# Nanobody design against a YcxB family protein from Priestia megaterium

The starting design is a nanobody (VHH) with no reliably predicted position on its target, a YcxB family protein from Priestia megaterium. The target sequence used here may cover just one domain of that protein. All structures and effects on binding come from computer prediction, and none is measured.

Target sequence: MMVTEDGLVEKSSKGEVKTPWLSITQIRETDEHLFILVSAMSGYVIPTSTFADVKALQQFKETLNVARAEKTG

Starting design: QVQLQESGGGLVQAGGSLRLSCTVSGRTSSIAYMGWFRQAAGKGREFVAAMLWFDDNTYHTDSVKGRFTISKDSAKNTMYLQMNSLKPEDTAVYYCAHSEGFFNLSDPEYYDNWGQGTQVTVSS

Computed backbone of the complex, before any changes:
């Protein structure tokens, strides 16, 4: 998964998914997962173990929040 | 890892009811979202219902809305599908499923972990 100026991009064997910042409806966190909701029936689930440490996770969350705020303004 | 086990299938007359259960074991803290799909003979797997595990958001396909209700018991790590007003066209093997990563709740290709299935047969 990549963070771009226009949103999130994920490439996999199933194809490429592009998610504009304004389409992200909610960001939620549990001890083991970060949830980035996109629509009523779609989104991302990212294991917190994907990040090297807590600081990396917090920086990613800040990047998402800043990017979303800039697009809403 | 996460293991899924369906139960509650069987033979029922049209108009009847069944409740399916999907019990989750293993690393249950990794449960992010779960869904019910069904597969009639000679067809692909069809979306029935799904839910996000961390809150109460639930989703149903139009053909079962009002008749089927997805729910959970978080203490038992069990998802349910209450099926009322059953019709012969509801006859299928019902599967529960779970995955992580990008999801599209209605697309079976986005689910990696599946149960073995439970047969539901609705006679006329």
């Amino acid at each position: 998964m990549m963070v771009t100026e226009d949103g999130l991009v994920e490439k996999s064997s199933k194809g490429e998914v592009k998610t504009p910042w304004l389409s992200i409806t909610q960001i939620r966190e549990t001890d083991e997962h970060l949830f980035i909701l996109v629509s009523a029936m779609s989104g991302y689930v990212i294991p917190t173990s994907t990040f090297a440490d807590v600081k990396a996770l917090q920086q990613f969350k800040e990047t998402l929040n800043v990017a979303r705020a800039e697009k809403t303004g | 890892q996460v293991q899924l086990q369906e139960s509650g299938g069987g033979l029922v007359q049209a108009g009847g009811s069944l409740r399916l259960s999907c019990t989750v074991s293993g690393r249950t803290s990794s449960i992010a979202y779960m869904g019910w799909f069904r597969q009639a003979a000679g067809k692909g797997r069809e979306f029935v219902a799904a839910m996000l595990w961390f809150d109460d958001n639930t989703y149903h396909t139009d053909s079962v809305k009002g008749r089927f209700t997805i729910s959970k018991d978080s203490a038992k790590n069990t998802m349910y599908l209450q099926m009322n007003s059953l019709k012969p066209e509801d006859t299928a093997v019902y599967y529960c499923a779970h995955s992580e990563g990008f999801f599209n709740l209605s697309d079976p290709e986005y689910y990696d972990n599946w149960g073995q299935g439970t047969q539901v047969t609705v006679s006329s």

Residues are numbered sequentially along each chain, so nanobody positions do not follow an antibody numbering scheme. Every edit is in the binder. Each mutant is made from the current lead and compared with it, beginning with the starting design.

## 1. G101→S and F103→Y

G101→S and F103→Y, both in CDR3, are together predicted to impair binding. Serine adds a side chain where glycine leaves the backbone flexible, and tyrosine adds a hydroxyl to an aromatic ring. Neither the starting design nor the mutant settles into a dependable pose, so contacts cannot explain the decline. The starting design remains the current lead.

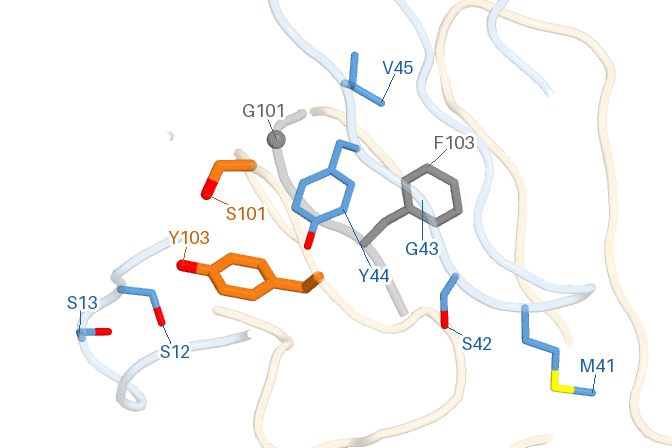
G101→S and F103→Y near target S12, S13 and M41 to V45, with old side chains in gray, new ones in orange and target residues in blue. Dashes in these pictures mark polar contacts in a single prediction; some don't hold up in repeat predictions, and the text doesn't count them.

## 2. N57→W

With N57→W in CDR2, predicted affinity falls. Tryptophan offers a much broader nonpolar surface than asparagine, but the binder's placement stays uncertain and no interaction can be assigned to the new ring. The edit is not kept.

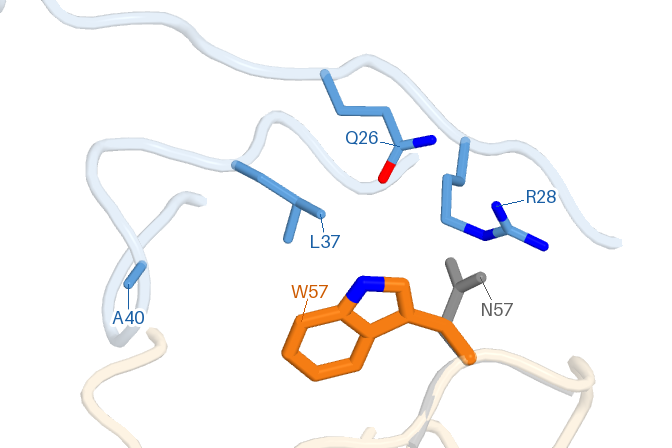
N57→W near target Q26, R28, L37 and A40, with the old binder laid onto the new pose.

## 3. L52→F, D55→E and N57→W

The CDR2 edits L52→F, D55→E and N57→W are predicted to stabilize the complex. The binder now takes a well-defined position, with all three new side chains against target F35, a strand residue. Binder E55 also lies against target T30 and hydrogen-bonds to it, while binder W57 rests against target R28.

The chemistry is plausible: aromatic rings can bury a phenylalanine, tryptophan makes a good surface for arginine, and glutamate reaches farther than aspartate. N57→W alone was unfavorable, so the gain appears to need at least one of the other edits. This mutant becomes the current lead.

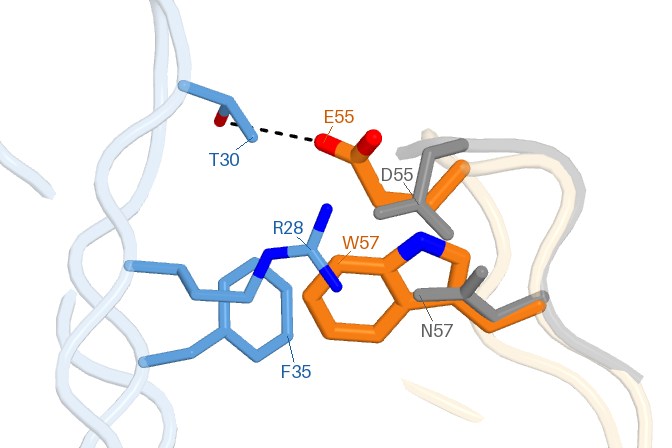
D55→E and N57→W beside target R28, T30 and F35, with the old binder laid onto the new pose.

## 4. F103→Q, L105→V and E109→D

Combining F103→Q, L105→V and E109→D in CDR3 is expected to reduce affinity sharply. In the current lead, binder F103 lies along target M41 to V45 and forms a backbone-to-backbone hydrogen bond with G43. Binder L105 contacts target M41 through both packing and a backbone hydrogen bond, whereas binder E109 only grazes target K14.

The mutant has no reliable pose. Losing the ring at 103 and shortening the side chain at 105 could both weaken the packing, though their shares cannot be separated. The edits are dropped.

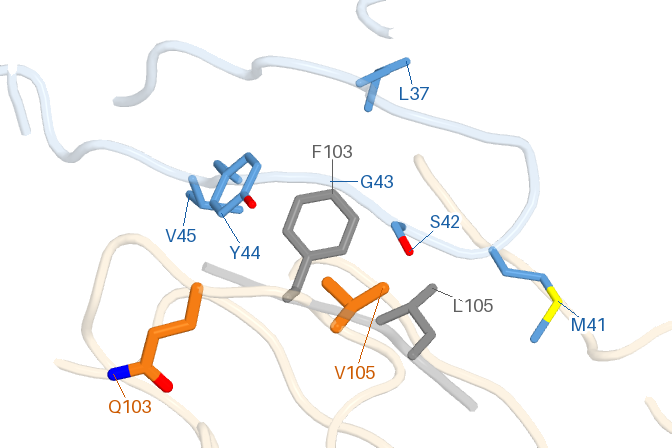
F103→Q and L105→V beside target L37 and M41 to V45.

## 5. E55→N and S106→T

Predicted affinity falls steeply with E55→N in CDR2 and S106→T in CDR3. In the current lead, binder E55 hydrogen-bonds to target T30 and lies against F35, while binder S106 makes only glancing contact with target M41.

The mutant's placement is uncertain. Asparagine is shorter than glutamate and uncharged, so it may fail to reach T30, but threonine's extra methyl could also disturb CDR3. The current lead stands.

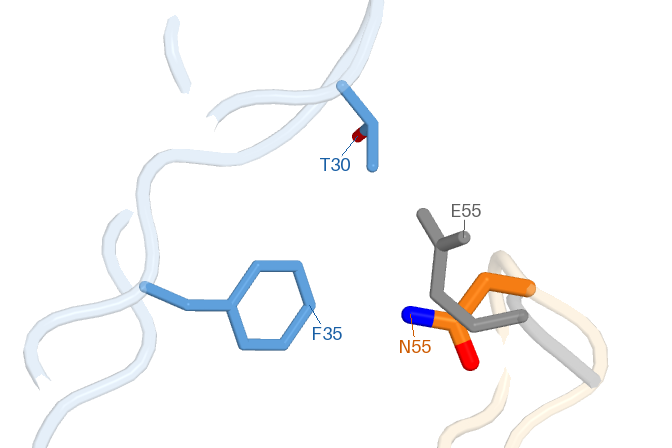
E55→N beside target T30 and F35.

## 6. G101→A and F103→D

The CDR3 pair G101→A and F103→D is predicted to destabilize the complex severely. Binder G101 and F103 normally form backbone hydrogen bonds with target V45 and G43, respectively, much as neighboring strands pair in a sheet.

No dependable pose survives. Aspartate puts a charge where a ring was covering the target, and alanine may crowd the close backbone approach that glycine allows. Either could account for the loss, and neither is kept.

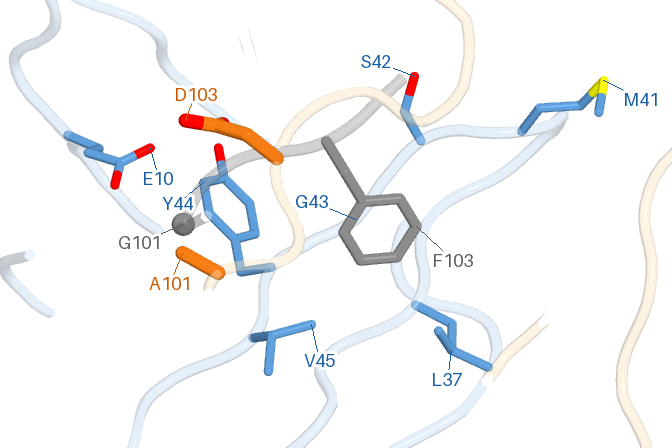
G101→A and F103→D beside target E10, L37 and M41 to V45.

## 7. L105→W and S106→V

L105→W with S106→V, again in CDR3, is predicted to diminish binding. Both original residues are next to target M41, binder L105 closely and S106 marginally. The replacements are larger and hydrophobic, yet the mutant cannot be placed with confidence. The space around this target loop may be too tight for the added bulk. The current lead is unchanged.

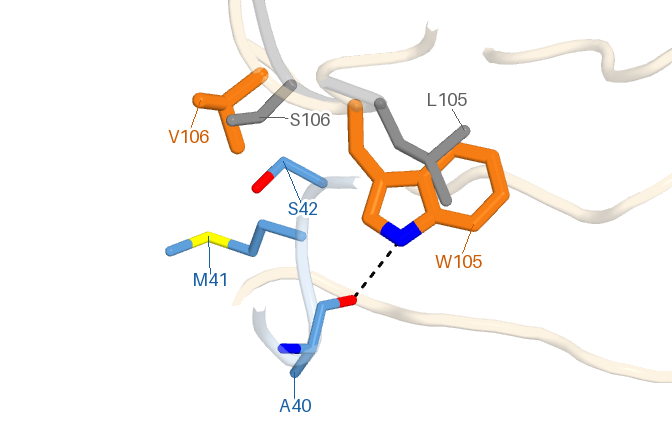
L105→W and S106→V beside target A40, M41 and S42.

## 8. F52→Y and F54→K

The CDR2 edits F52→Y and F54→K are expected to reduce affinity. In the current lead, binder F52 rests on target F35 and binder F54 on target H33. The mutant loses that defined arrangement. A hydroxyl at 52 may be hard to accommodate in a nonpolar contact, and lysine lacks a flat face to set against H33, but the pair does not reveal which matters. Both are discarded.

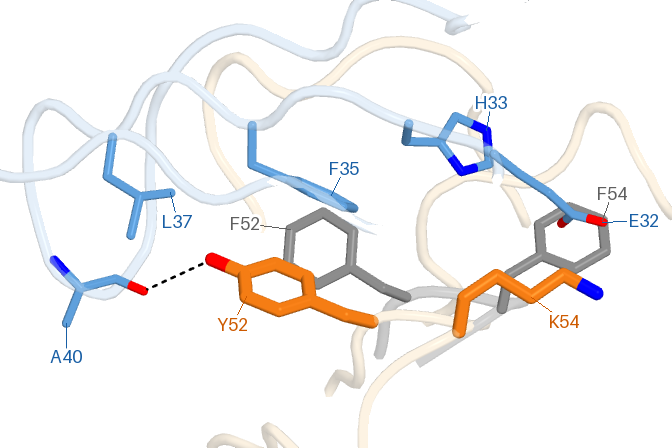
F52→Y and F54→K near target E32, H33, F35, L37 and A40.

## 9. F103→W

On its own, F103→W in CDR3 is predicted to impair binding greatly. Phenylalanine's fit along target M41 to V45 gives way to an uncertain pose. Because this is a single edit, it shows that an aromatic side chain is not enough at 103. The larger double ring probably does not fit while the backbone stays paired with target G43. The current lead keeps F103.

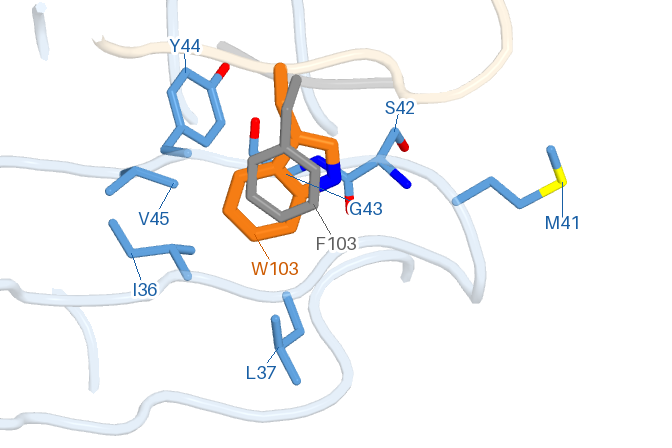
F103→W beside target I36, L37 and M41 to V45.

## 10. F102→Y and E109→N

Predicted affinity rises with F102→Y and E109→N in CDR3. Binder Y102 keeps phenylalanine's contacts with target V17, G43 and Y44 and gains a hydrogen bond, involving backbone, with target K14. Binder N109 only brushes K14, as glutamate did.

Preserving the ring's packing while adding a polar contact is a plausible source of the gain, although removing the charge at 109 may contribute. Both edits pass into the current lead.

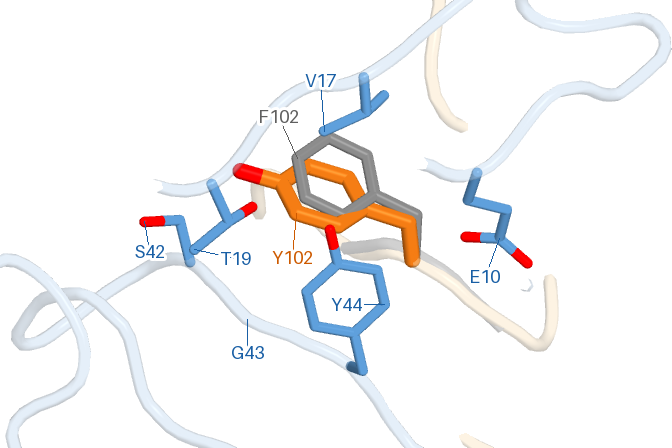
F102→Y beside target E10, V17, T19 and S42 to Y44.

## 11. F54→L, F103→V and L105→I

F54→L in CDR2, with F103→V and L105→I in CDR3, is predicted to diminish binding drastically. In the current lead, these positions meet target H33, the M41 to V45 stretch and M41, respectively. The mutant has no trustworthy placement.

All three replacements are hydrophobic, which suggests that shape matters too: two rings are lost, and valine and isoleucine branch right next to the backbone. None is carried forward.

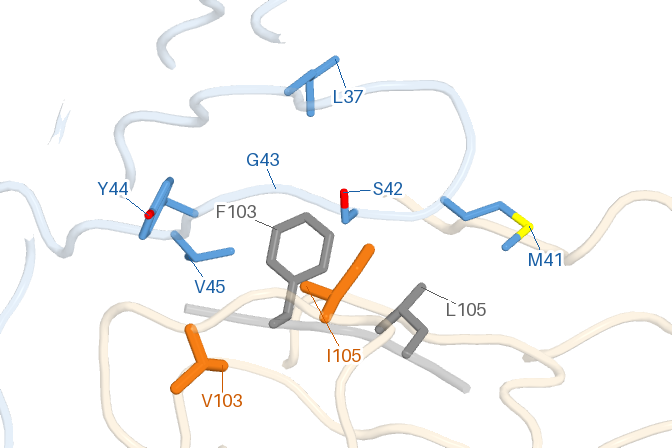
F103→V and L105→I beside target L37 and M41 to V45.

## 12. Y59→H and L105→Q

A large fall in predicted affinity follows Y59→H in CDR2 and L105→Q in CDR3. Both original side chains lie against target M41, and binder Y59 also hydrogen-bonds to the backbone of target A40. The mutant's pose is unresolved. Making both neighbors more polar probably leaves the nonpolar methionine poorly covered. The current lead is retained.

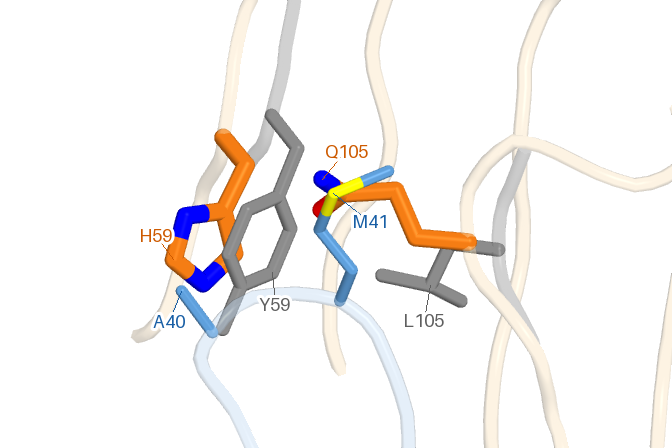
Y59→H and L105→Q beside target A40 and M41.

## 13. Y102→R and N109→D

Y102→R and N109→D in CDR3 are predicted to destabilize the complex. Binder R102 still lies against target V17 and Y44, but loses tyrosine's contact with G43 and its hydrogen bond with K14. Binder D109 gains a hydrogen bond involving backbone with K14, while binder E100 loses one.

The new bond apparently does not make up for the losses, and arginine's charge may be unwelcome near K14. The edits are set aside.

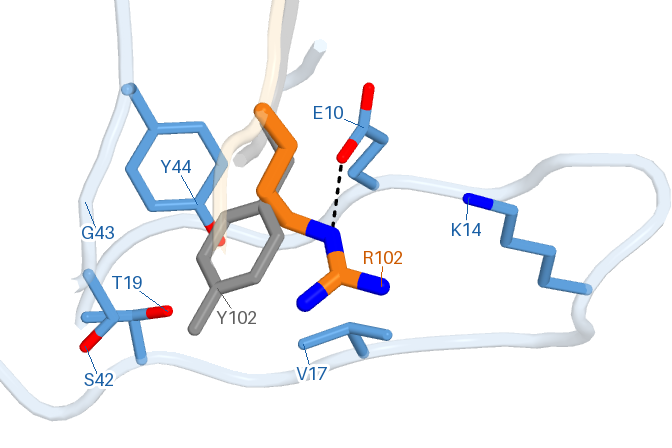
Y102→R beside target E10, K14, V17, T19 and S42 to Y44.

## 14. F54→R and Y102→Q

With F54→R in CDR2 and Y102→Q in CDR3, predicted affinity is essentially unchanged. Binder R54 stays against target H33 and adds a salt bridge to target E32. Binder Q102 keeps the contacts with target V17 and Y44 and the hydrogen bond with K14, but no longer touches G43.

A gain at 54 may offset a loss at 102, or both edits may be nearly neutral. The current lead stays as it is.

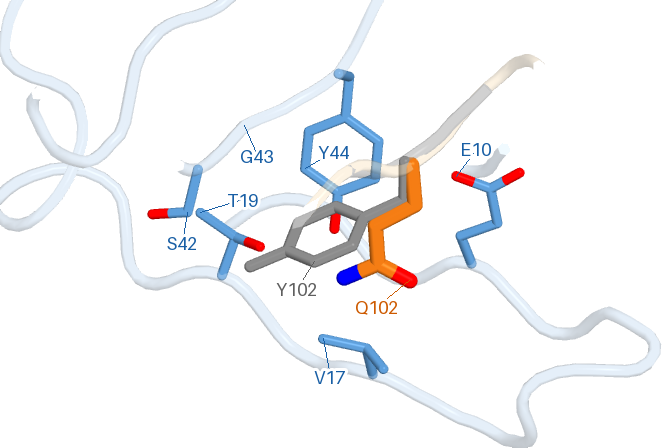
Y102→Q beside target E10, V17, T19 and S42 to Y44.

## 15. S99→G

The single CDR3 edit S99→G is expected to enhance affinity. Binder S99 hydrogen-bonds to target K14, whereas glycine makes no lasting target contact. The gains appear elsewhere: binder Y33 in CDR1 now rests on target V45, and binder Y110 forms a hydrogen bond involving backbone with K14.

Removing the side chain may give the neighboring residues room or flexibility to settle, which seems worth more than serine's own bond. G99 joins the current lead.

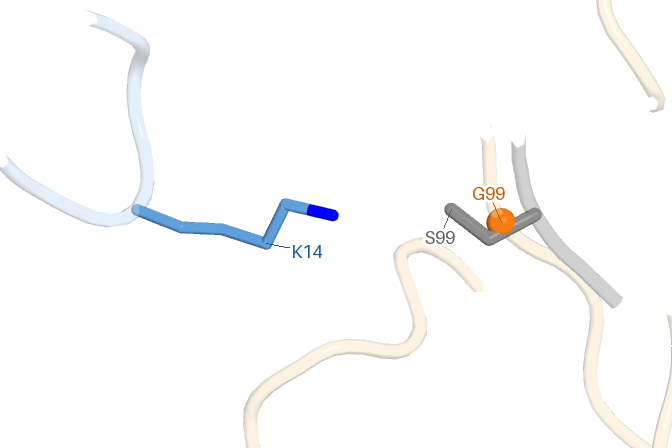
S99→G beside target K14.

## 16. F54→H and F103→Y

F54→H in CDR2 and F103→Y in CDR3 are together predicted to boost binding. Binder H54 keeps a ring against target H33, and now also touches and hydrogen-bonds to target E32. Binder Y103 preserves phenylalanine's contacts along M41 to V45, including the backbone bond with G43. Elsewhere, binder W57 gains contact with target T30, while Y59 loses its hydrogen bond to target A40 and Y110 its bond to K14.

The E32 bond is an attractive explanation, but neither edit is tested alone. F103→Y also appeared in the unfavorable first mutant, with a different partner edit and parent. Here both edits are kept.

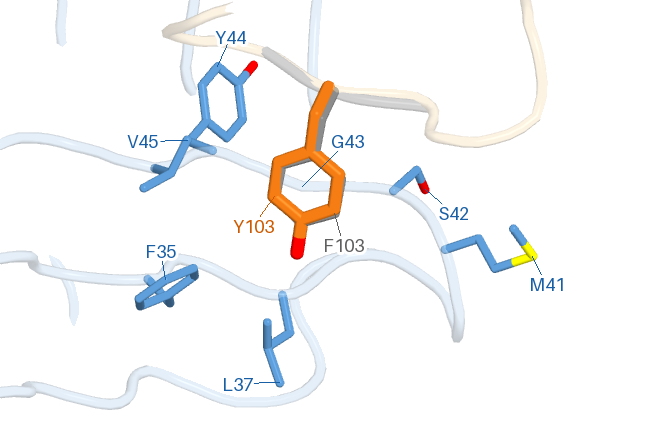
F103→Y beside target F35, L37 and M41 to V45.

## The final design

Mutant 16 is the best design overall, with a confidently modelled interface and far higher predicted affinity than the start. It carries L52→F, F54→H, D55→E, N57→W, S99→G, F102→Y, F103→Y and E109→N.

Final sequence: QVQLQESGGGLVQAGGSLRLSCTVSGRTSSIAYMGWFRQAAGKGREFVAAMFWHEDWTYHTDSVKGRFTISKDSAKNTMYLQMNSLKPEDTAVYYCAHGEGYYNLSDPNYYDNWGQGTQVTVSS

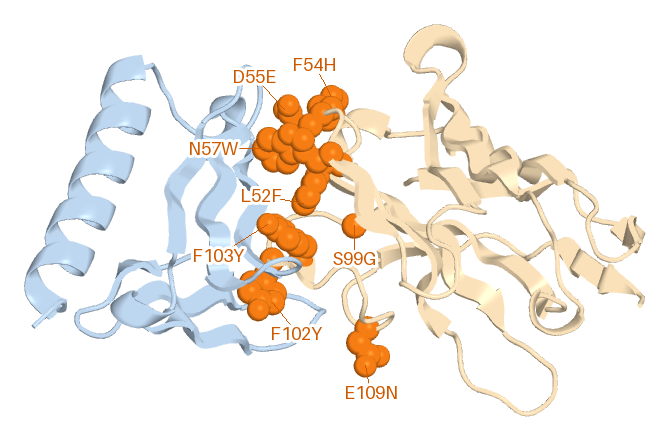
The whole final complex, with the target in pale blue, the binder in pale orange and side chains that differ from the start as orange spheres.

## What the predictions favor on this target

The predictions favor a CDR3 that pairs its backbone with the target's, through binder G101, Y103 and L105 opposite target V45, G43 and M41. Position 103 suits phenylalanine or tyrosine. At 102, tyrosine covers target V17, G43 and Y44, though its hydrogen bond with K14 is absent from the final model. Glycine is preferred to serine at 99.

CDR2 carries the other main patch. It favors aromatic F52 and W57 around target F35, glutamate at 55 to reach T30, and a side chain at 54, such as histidine, that can lie against H33 while bonding to E32.

Target M41 is covered by binder Y59, Y103, L105 and framework F47, and target V45 by A32, Y33, F52 and Y103. Target K14 takes polar partners: hydrogen bonds from binder Y33 and E100, and a salt bridge with D112.

The clearest edit to avoid is tryptophan at 103. Mutants with a nonaromatic residue there, or with any replacement of G101 or L105, also have lower predicted affinity, as do those with Y52, N55, H59 or R102. Each of these came with other edits, so they are cautions about combinations rather than verdicts on single residues.